# Designing a helical minibinder against ZapA

The surface this binder covers is a long stretch of helices on ZapA, a cell division protein from Cyanophyceae. Leucines and isoleucines lie along it, interspersed with polar and charged side chains, and the 92-residue minibinder lays two helices against them. Every structure here is a model, and every effect on binding is calculated from the modelled interface rather than measured.

Target sequence: MEVKEDLYRLTLIVAQMGEAVITTTETVEKLAQKIDAIANALQTQGHHVQQQSYQIFALSDALQTLIDHQTESKKQVDKLIEALQDLIK

Starting binder: SDDDEEVMKLLKKLLRLAKRARRIEDAEEEALGDIARAIKNLNEAVEDDDSDDDDIEEAKKNVKKAIKNFSKLEKKDIKVKMKMKEVEEALA

Predicted starting complex, target first:
Amino acid sequence: MEVKEDLYRLTLIVAQMGEAVITTTETVEKLAQKIDAIANALQTQGHHVQQQSYQIFALSDALQTLIDHQTESKKQVDKLIEALQDLIK
Amino acid sequence: SDDDEEVMKLLKKLLRLAKRARRIEDAEEEALGDIARAIKNLNEAVEDDDSDDDDIEEAKKNVKKAIKNFSKLEKKDIKVKMKMKEVEEALA
């Protein structure tokens, strides 16, 4: 009785952790789309040096944001894996 | 009980999917590094007085290629995570 309720509660916590993983992944997808749009804009500007430098800075800034969120996604997936391994034992 | 066995089956499926997502995200980390190097090379080409227009356009092409490779991996990661969402909903 008590063990079954503990398993049920832990299963709900694992499901909530899984939802956080989904939300983080959606953020990573949006950032990937933003980086692609900036790269496309850079390709169409030709050889305007000052505009190129601005767009390169925008790419670098967006990439750093993408890296930060991808790192967070990996951390959340690692926590989910650990929780699942402990629960299944 | 049969309910407990079904919950355990779903948890094991979720673990397999999470491990698959994690391997894709390891590949994503490498692809992000490729994008960073491509952007660095582009910046150097734009800043170098000796670079010609062909060098700059090749560097822009390499940035787009690196982004495309990352985007392919992200699409795979999303597919796995949508399957994880289905399992989570079954657990709820």

Each step is compared with the working design, the best one so far. Residues belong to the binder unless marked as the target's.

## Step 1: Asn43Arg

Asn43, in the first helix, rests against target Ile56. Arginine here is predicted to be harmless, but brings no gain and is not kept. It touches the same isoleucine, and its charge finds no partner.

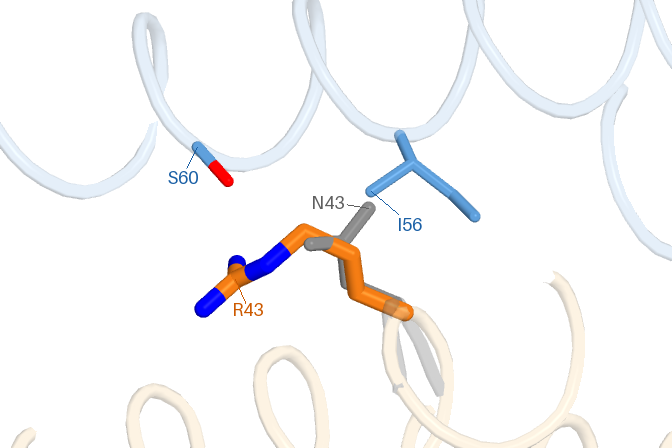
Asn43Arg near target Ile56 and Ser60, with the old side chain gray, the new one orange and target residues blue. These views use one predicted model apiece and draw its polar contacts as dashes; the discussion ignores those that don't recur across predictions.

## Step 2: Ala21Lys and Glu25Gln

Ala21 has no steady contact. Glu25, a turn further along, hydrogen-bonds to target Gln70 and Ser73 and lies against target Lys74.

Predicted affinity increases, and both substitutions enter the working design. Lys21 reaches target Val21 and Val77 and hydrogen-bonds to target Thr25, while Gln25 keeps the contacts with target Ser73 and Lys74. Elsewhere, Lys81 gains a salt bridge to target Glu26. Lysine's reach plausibly helps, although neither substitution is tested alone.

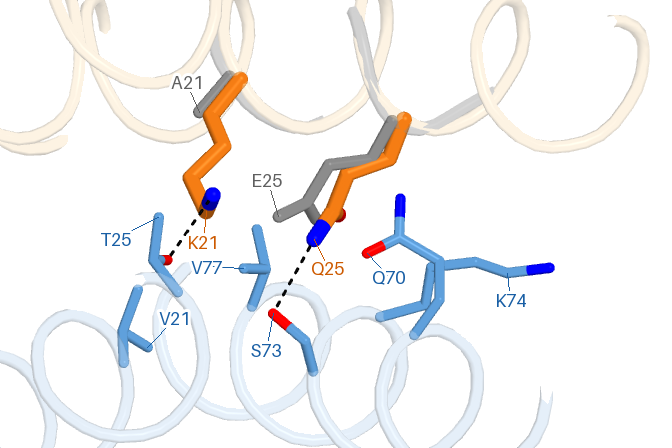
Ala21Lys and Glu25Gln with target Val21, Thr25, Ser73, Lys74 and Val77.

## Step 3: Val7Ile, Glu29Asp and Leu32Thr

Val7 touches target Leu7, Glu29 forms a salt bridge with target Lys74, and Leu32 sits against target Leu66, Ile67 and Gln70.

The trio ranks better and is carried forward. Ile7 keeps its partner, Asp29 both pairs with and leans on target Lys74, and Thr32 meets target Leu63 and Ile67. Shorter side chains at 29 and 32 may let the helix settle more closely, but the credit cannot be divided.

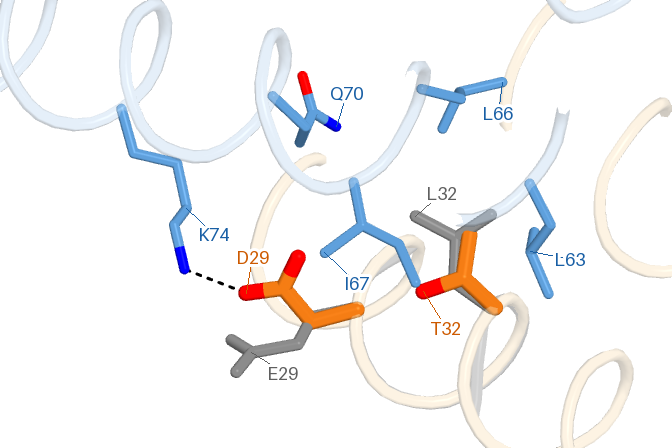
Leu32Thr and Glu29Asp beside target Leu63, Leu66, Ile67, Gln70 and Lys74.

## Step 4: Leu14Trp and Leu42Phe

Both leucines make hydrophobic contacts, Leu14 with target Leu84 and Leu42 with target Ile56. Computed binding goes down sharply, and the pair is dropped. The model cannot place this variant reliably, so there are no new contacts to read. One or both aromatic rings may be too large for the available space.

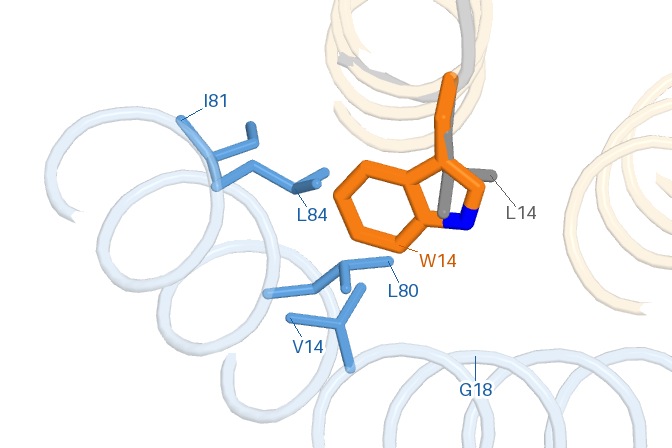
Leu14Trp, overlaid on the working design's pose, near target Val14, Leu80, Ile81 and Leu84.

## Step 5: Lys64Met

In the second helix, Lys64 touches target Ala39 and hydrogen-bonds to target Asn40. Methionine ranks about the same, so lysine stays. Met64 gives up the hydrogen bond and lies against target Ala39 and Gln43, perhaps an even trade of polar contact for packing.

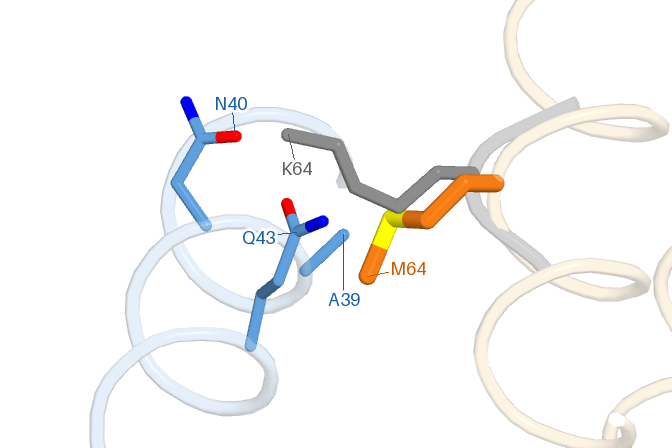
Lys64Met with target Ala39, Asn40 and Gln43.

## Step 6: Ala18Trp, Lys19Trp and Gln25Tyr

Ala18 and Lys19 both touch target Ile81, while Gln25 contacts target Ser73 and Lys74. The calculation strongly disfavors this set, which is discarded. No trustworthy arrangement of the complex emerges. Crowding is a reasonable guess, especially where tryptophan replaces a small alanine already touching the target, but any of the three could be responsible.

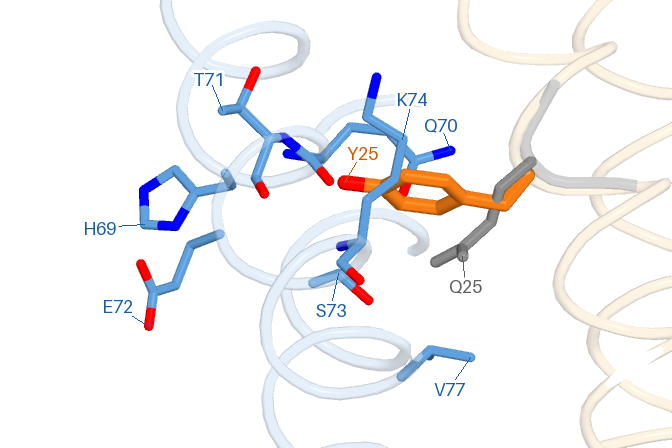
Gln25Tyr, overlaid on the working design's pose, near target Gln70, Ser73, Lys74 and Val77.

## Step 7: Ile39Val

Ile39 sits against target Leu59 and Ser60. Trimming it to valine leaves predicted affinity essentially unchanged, and isoleucine is retained. Val39 loses the serine contact but still reaches the leucine, suggesting that the former adds little.

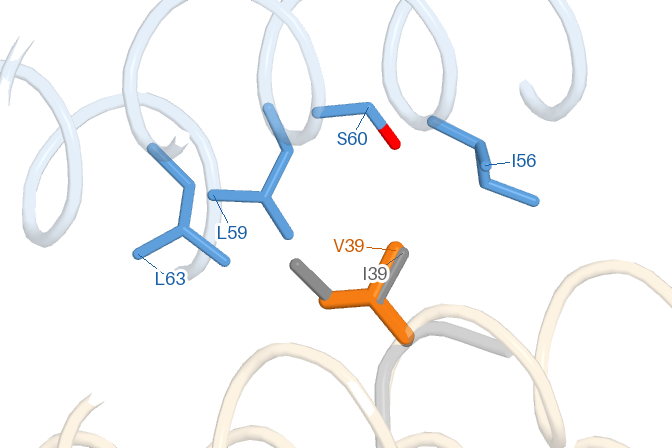
Ile39Val among target Ile56, Leu59, Ser60 and Leu63.

## Step 8: Asp53Thr, Ile67Leu and Leu91His

These second-helix residues touch target His47, Ile35 and Thr11, respectively. Together the substitutions are predicted to be harmful, and none is kept. Each new side chain keeps its predecessor's partner, so the contacts do not explain the loss.

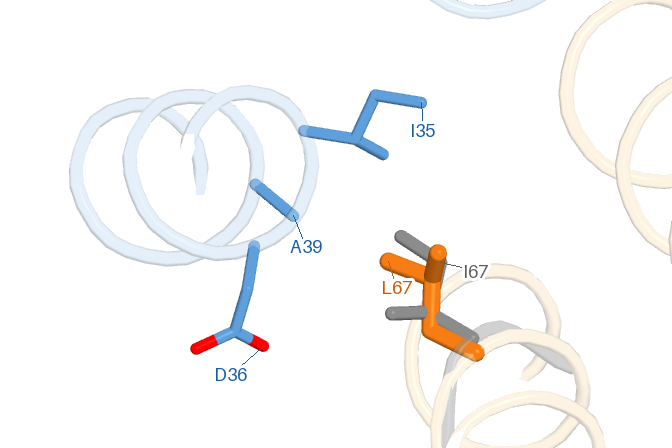
Ile67Leu beside target Ile35, Asp36 and Ala39.

## Step 9: Ile7Ser and Glu88Asp

Ile7 touches target Leu7. Glu88 lies against target Gly18 and Ile22, close to the like charge of target Glu19.

Computed binding holds level, and the working design stands. Ser7 has no steady contact. Asp88 adds a contact with target Ala15 and a hydrogen bond to the backbone of target Glu19, but still puts one acid beside another. The effects may be small, or they may cancel.

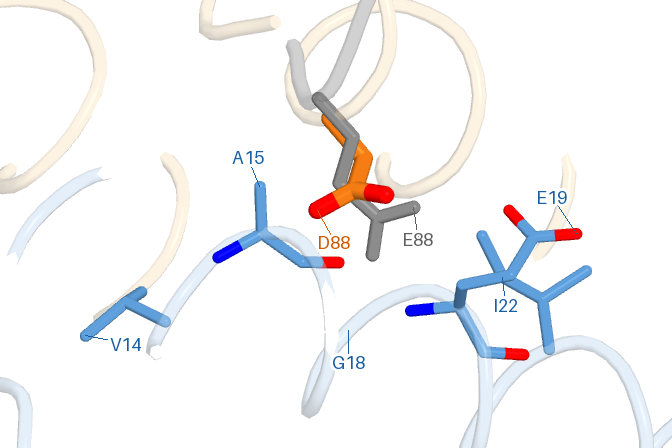
Glu88Asp with target Ala15, Gly18, Glu19 and Ile22.

## Step 10: Gln25Phe, Lys64Pro and Glu74Ser

Gln25 hydrogen-bonds to target Ser73, Lys64 does so to target Asn40, and Glu74 sits against the similarly charged target Glu29.

This variant ranks worse and is set aside. Phe25 lies against target Gln70 and Lys74, Pro64 touches target Gln43, and Ser74 has no steady partner. Both hydrogen bonds disappear, as does one from Lys60 to the backbone of target Leu42. Proline tends to distort helices and is a natural suspect, though its effect is not isolated.

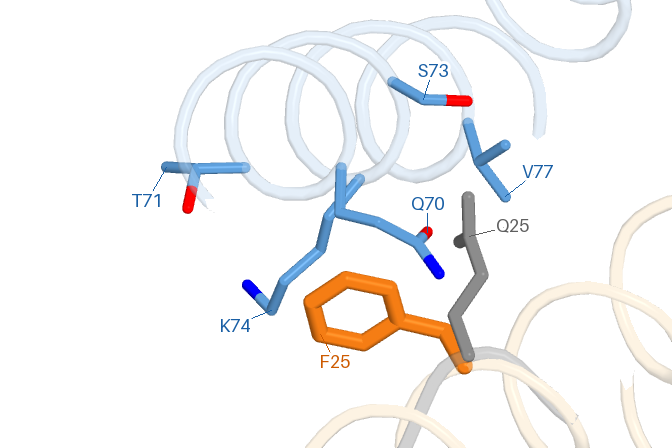
Gln25Phe near target Gln70, Ser73, Lys74 and Val77.

## Step 11: Gln25Met

Gln25, with its hydrogen bond to target Ser73 and contact with target Lys74, now changes alone. The calculation is indifferent to methionine, so glutamine remains. Met25 spreads across target Gln70, Ser73, Lys74 and Val77, and this broader packing may make up for the missing bond.

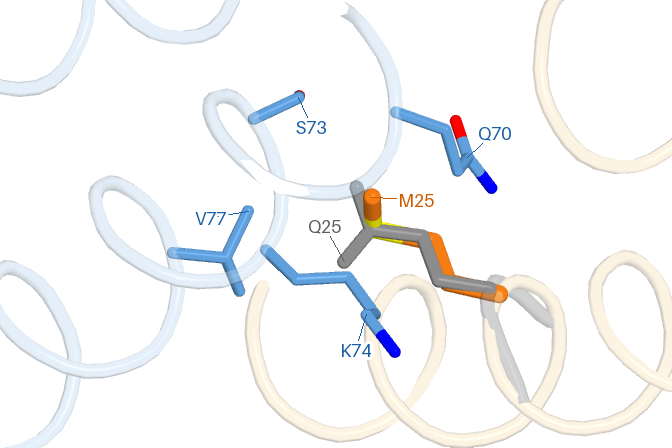
Gln25Met with target Gln70, Ser73, Lys74 and Val77.

## Step 12: Asp53Glu, Asp77Glu and Lys81Glu

Asp53 touches target His47, and Asp77 only grazes target Thr25 and Gln70. Lys81 lies along target Ile22 and Thr25, forming salt bridges with target Glu26 and Glu29.

Predicted affinity decreases, and the set is rejected. Glu53 and Glu77 keep the earlier contacts, whereas Glu81 loses both salt bridges. Reversing a charge beside two target acids is the likeliest cause, although it is not tested separately.

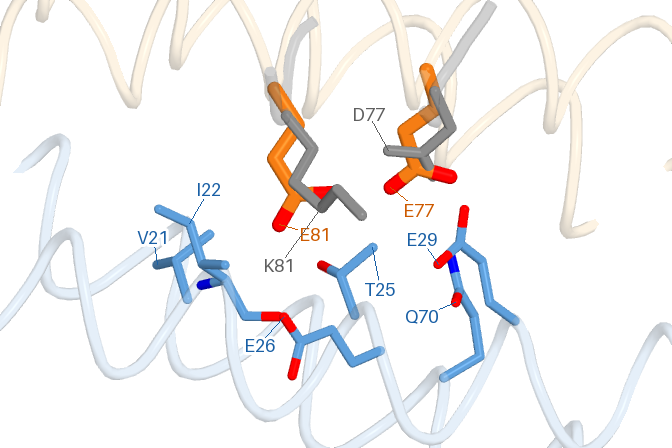
Lys81Glu and Asp77Glu near target Ile22, Thr25, Glu26, Glu29 and Gln70.

## Step 13: Lys19Glu and Ile39Val

Lys19 rests on target Ile81, and Ile39 on target Leu59 and Ser60. The pair is predicted to be harmless, without earning a place in the working design. Val39 behaves as in step 7, and Glu19 still touches target Ile81. Unlike Lys81, Lys19 has no salt bridge to lose, which may be why its charge can be reversed.

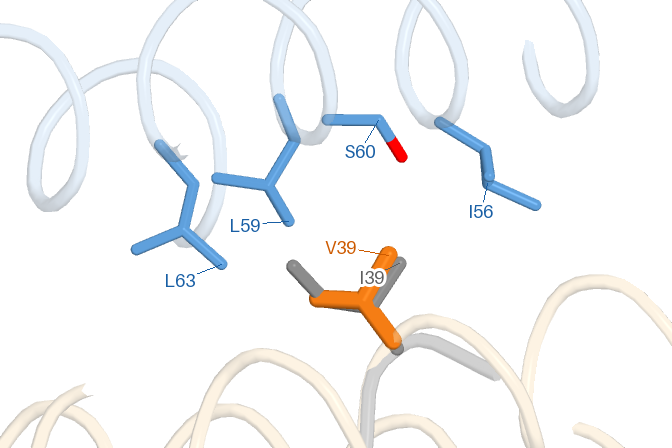
Ile39Val beside target Ile56, Leu59, Ser60 and Leu63.

## Step 14: Asp53Leu

Asp53 meets His47 in a target loop. With leucine, computed binding barely moves, and aspartate stays. Leu53 touches the same histidine, so this contact does not seem to require a charge.

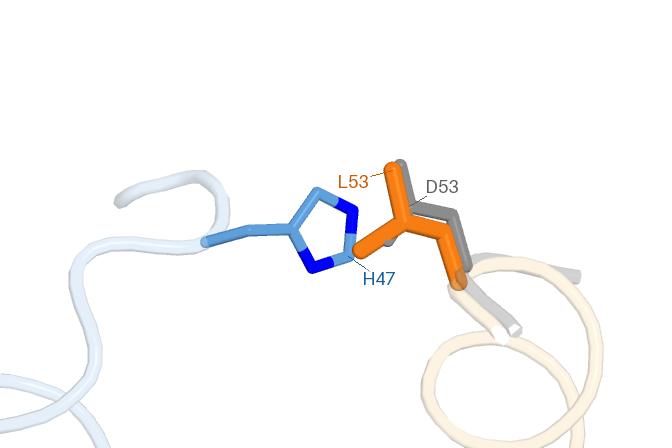
Asp53Leu next to target His47.

## Step 15: Glu88Leu

Glu88 lies against target Gly18 and Ile22, with target Glu19 nearby. Leucine is predicted to be helpful and joins the working design. It covers target Ala15, Gly18, Glu19 and Ile22. Elsewhere, Lys85 gains a salt bridge to target Glu26, and Leu91 leaves target Thr11.

This substitution is made alone, so the gain belongs to it. Leucine probably suits the largely nonpolar patch while removing a repulsion that aspartate preserved in step 9.

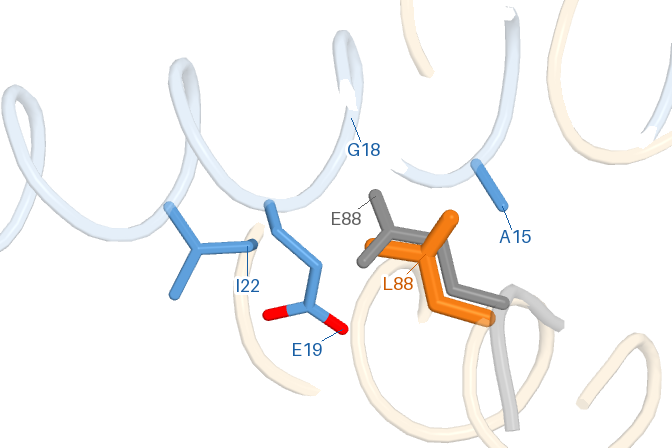
Glu88Leu with target Ala15, Gly18, Glu19 and Ile22.

## Step 16: Leu11Phe, Leu14Gln and Glu74Gly

Leu11 contacts target Leu84, Leu87 and Ile88, and Leu14 shares target Leu84. Glu74 only brushes target Val28, Glu29 and Ala32.

The variant ranks level with the working design and is not adopted. Phe11 additionally reaches target Thr11 and Val14, Gln14 keeps its partner, and Gly74 has none. Lys85 loses its salt bridge. Gains may offset losses, but there appears to be room for a ring at 11, at least alongside Gln14.

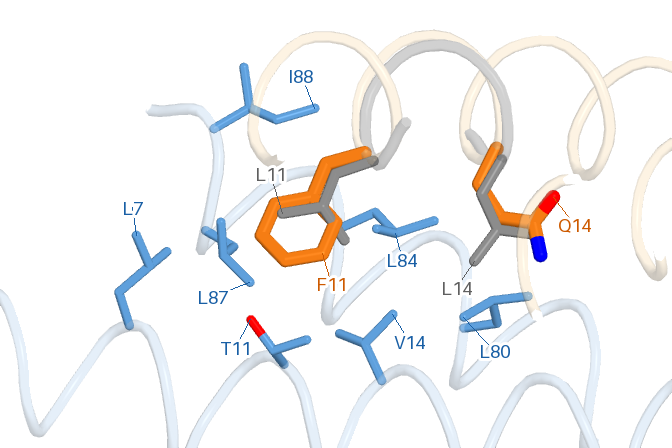
Leu11Phe and Leu14Gln among target Thr11, Val14, Leu84, Leu87 and Ile88.

## Step 17: Ile39Leu

Ile39 again starts against target Leu59 and Ser60. Predicted affinity is about the same with leucine, so isoleucine stays. Leu39 keeps both contacts. Taken with valine, this suggests that the site is tolerant of different branched hydrophobic shapes.

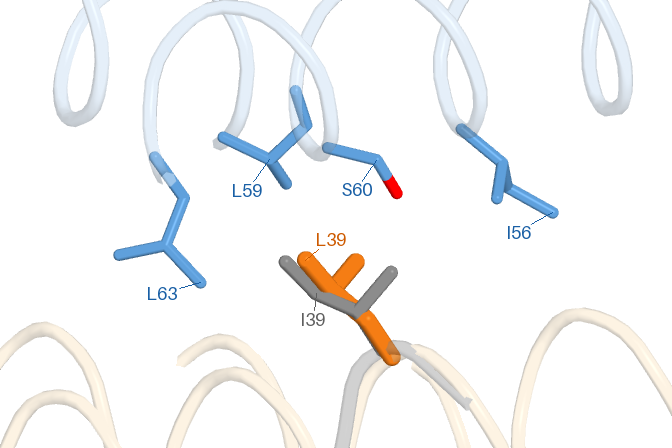
Ile39Leu among target Ile56, Leu59, Ser60 and Leu63.

## The final design

The best design is the one from step 15, carrying Val7Ile, Ala21Lys, Glu25Gln, Glu29Asp, Leu32Thr and Glu88Leu. It ranks far better than the start, and its interface is modelled with confidence.

Final binder: SDDDEEIMKLLKKLLRLAKRKRRIQDAEDEATGDIARAIKNLNEAVEDDDSDDDDIEEAKKNVKKAIKNFSKLEKKDIKVKMKMKEVLEALA

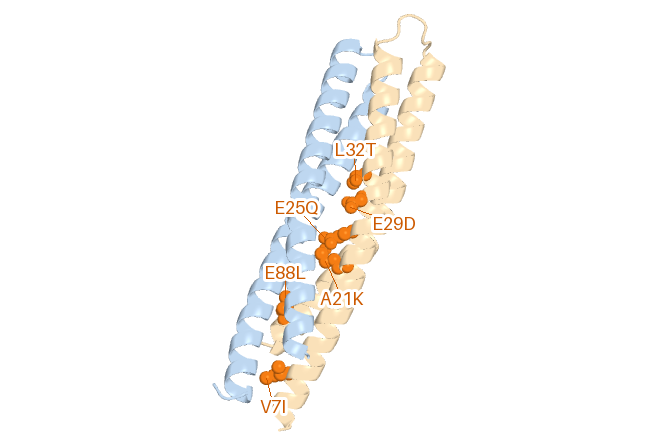
The whole final complex, with the target pale blue, the binder pale orange and side chains that differ from the start as orange spheres.

## What this target wants from a binder

The predictions favor a continuous, largely nonpolar face on the first helix. Met8, Leu11, Leu14, Leu15 and Ala18 cover target Ile81, Leu84, Leu87 and Ile88, while Thr32, Ile35, Ile39, Leu42 and Val46 follow the target from Ile67 to Ile56. Several of these are never varied, so their role is inferred from contacts. On the second helix, leucine is preferred to an acid at 88, the one improvement traced to a single substitution.

The favored designs also match charges. Lys81 and Lys85 face target Glu26, with Lys81 also reaching target Glu29, while Asp29 pairs with target Lys74 and Arg22 with target Asp78. Long, flexible side chains appear to suit the middle of the interface: lysine at 21, and glutamine or methionine at 25. Positions 39, 43, 53 and 64 each accept a lone substitution with little predicted effect.

The calculations argue most strongly against the combinations that put bulky aromatics at 14 and 42, or at 18, 19 and 25. They also caution against an acid at 81 and a proline within the second helix, though both appear only alongside other substitutions.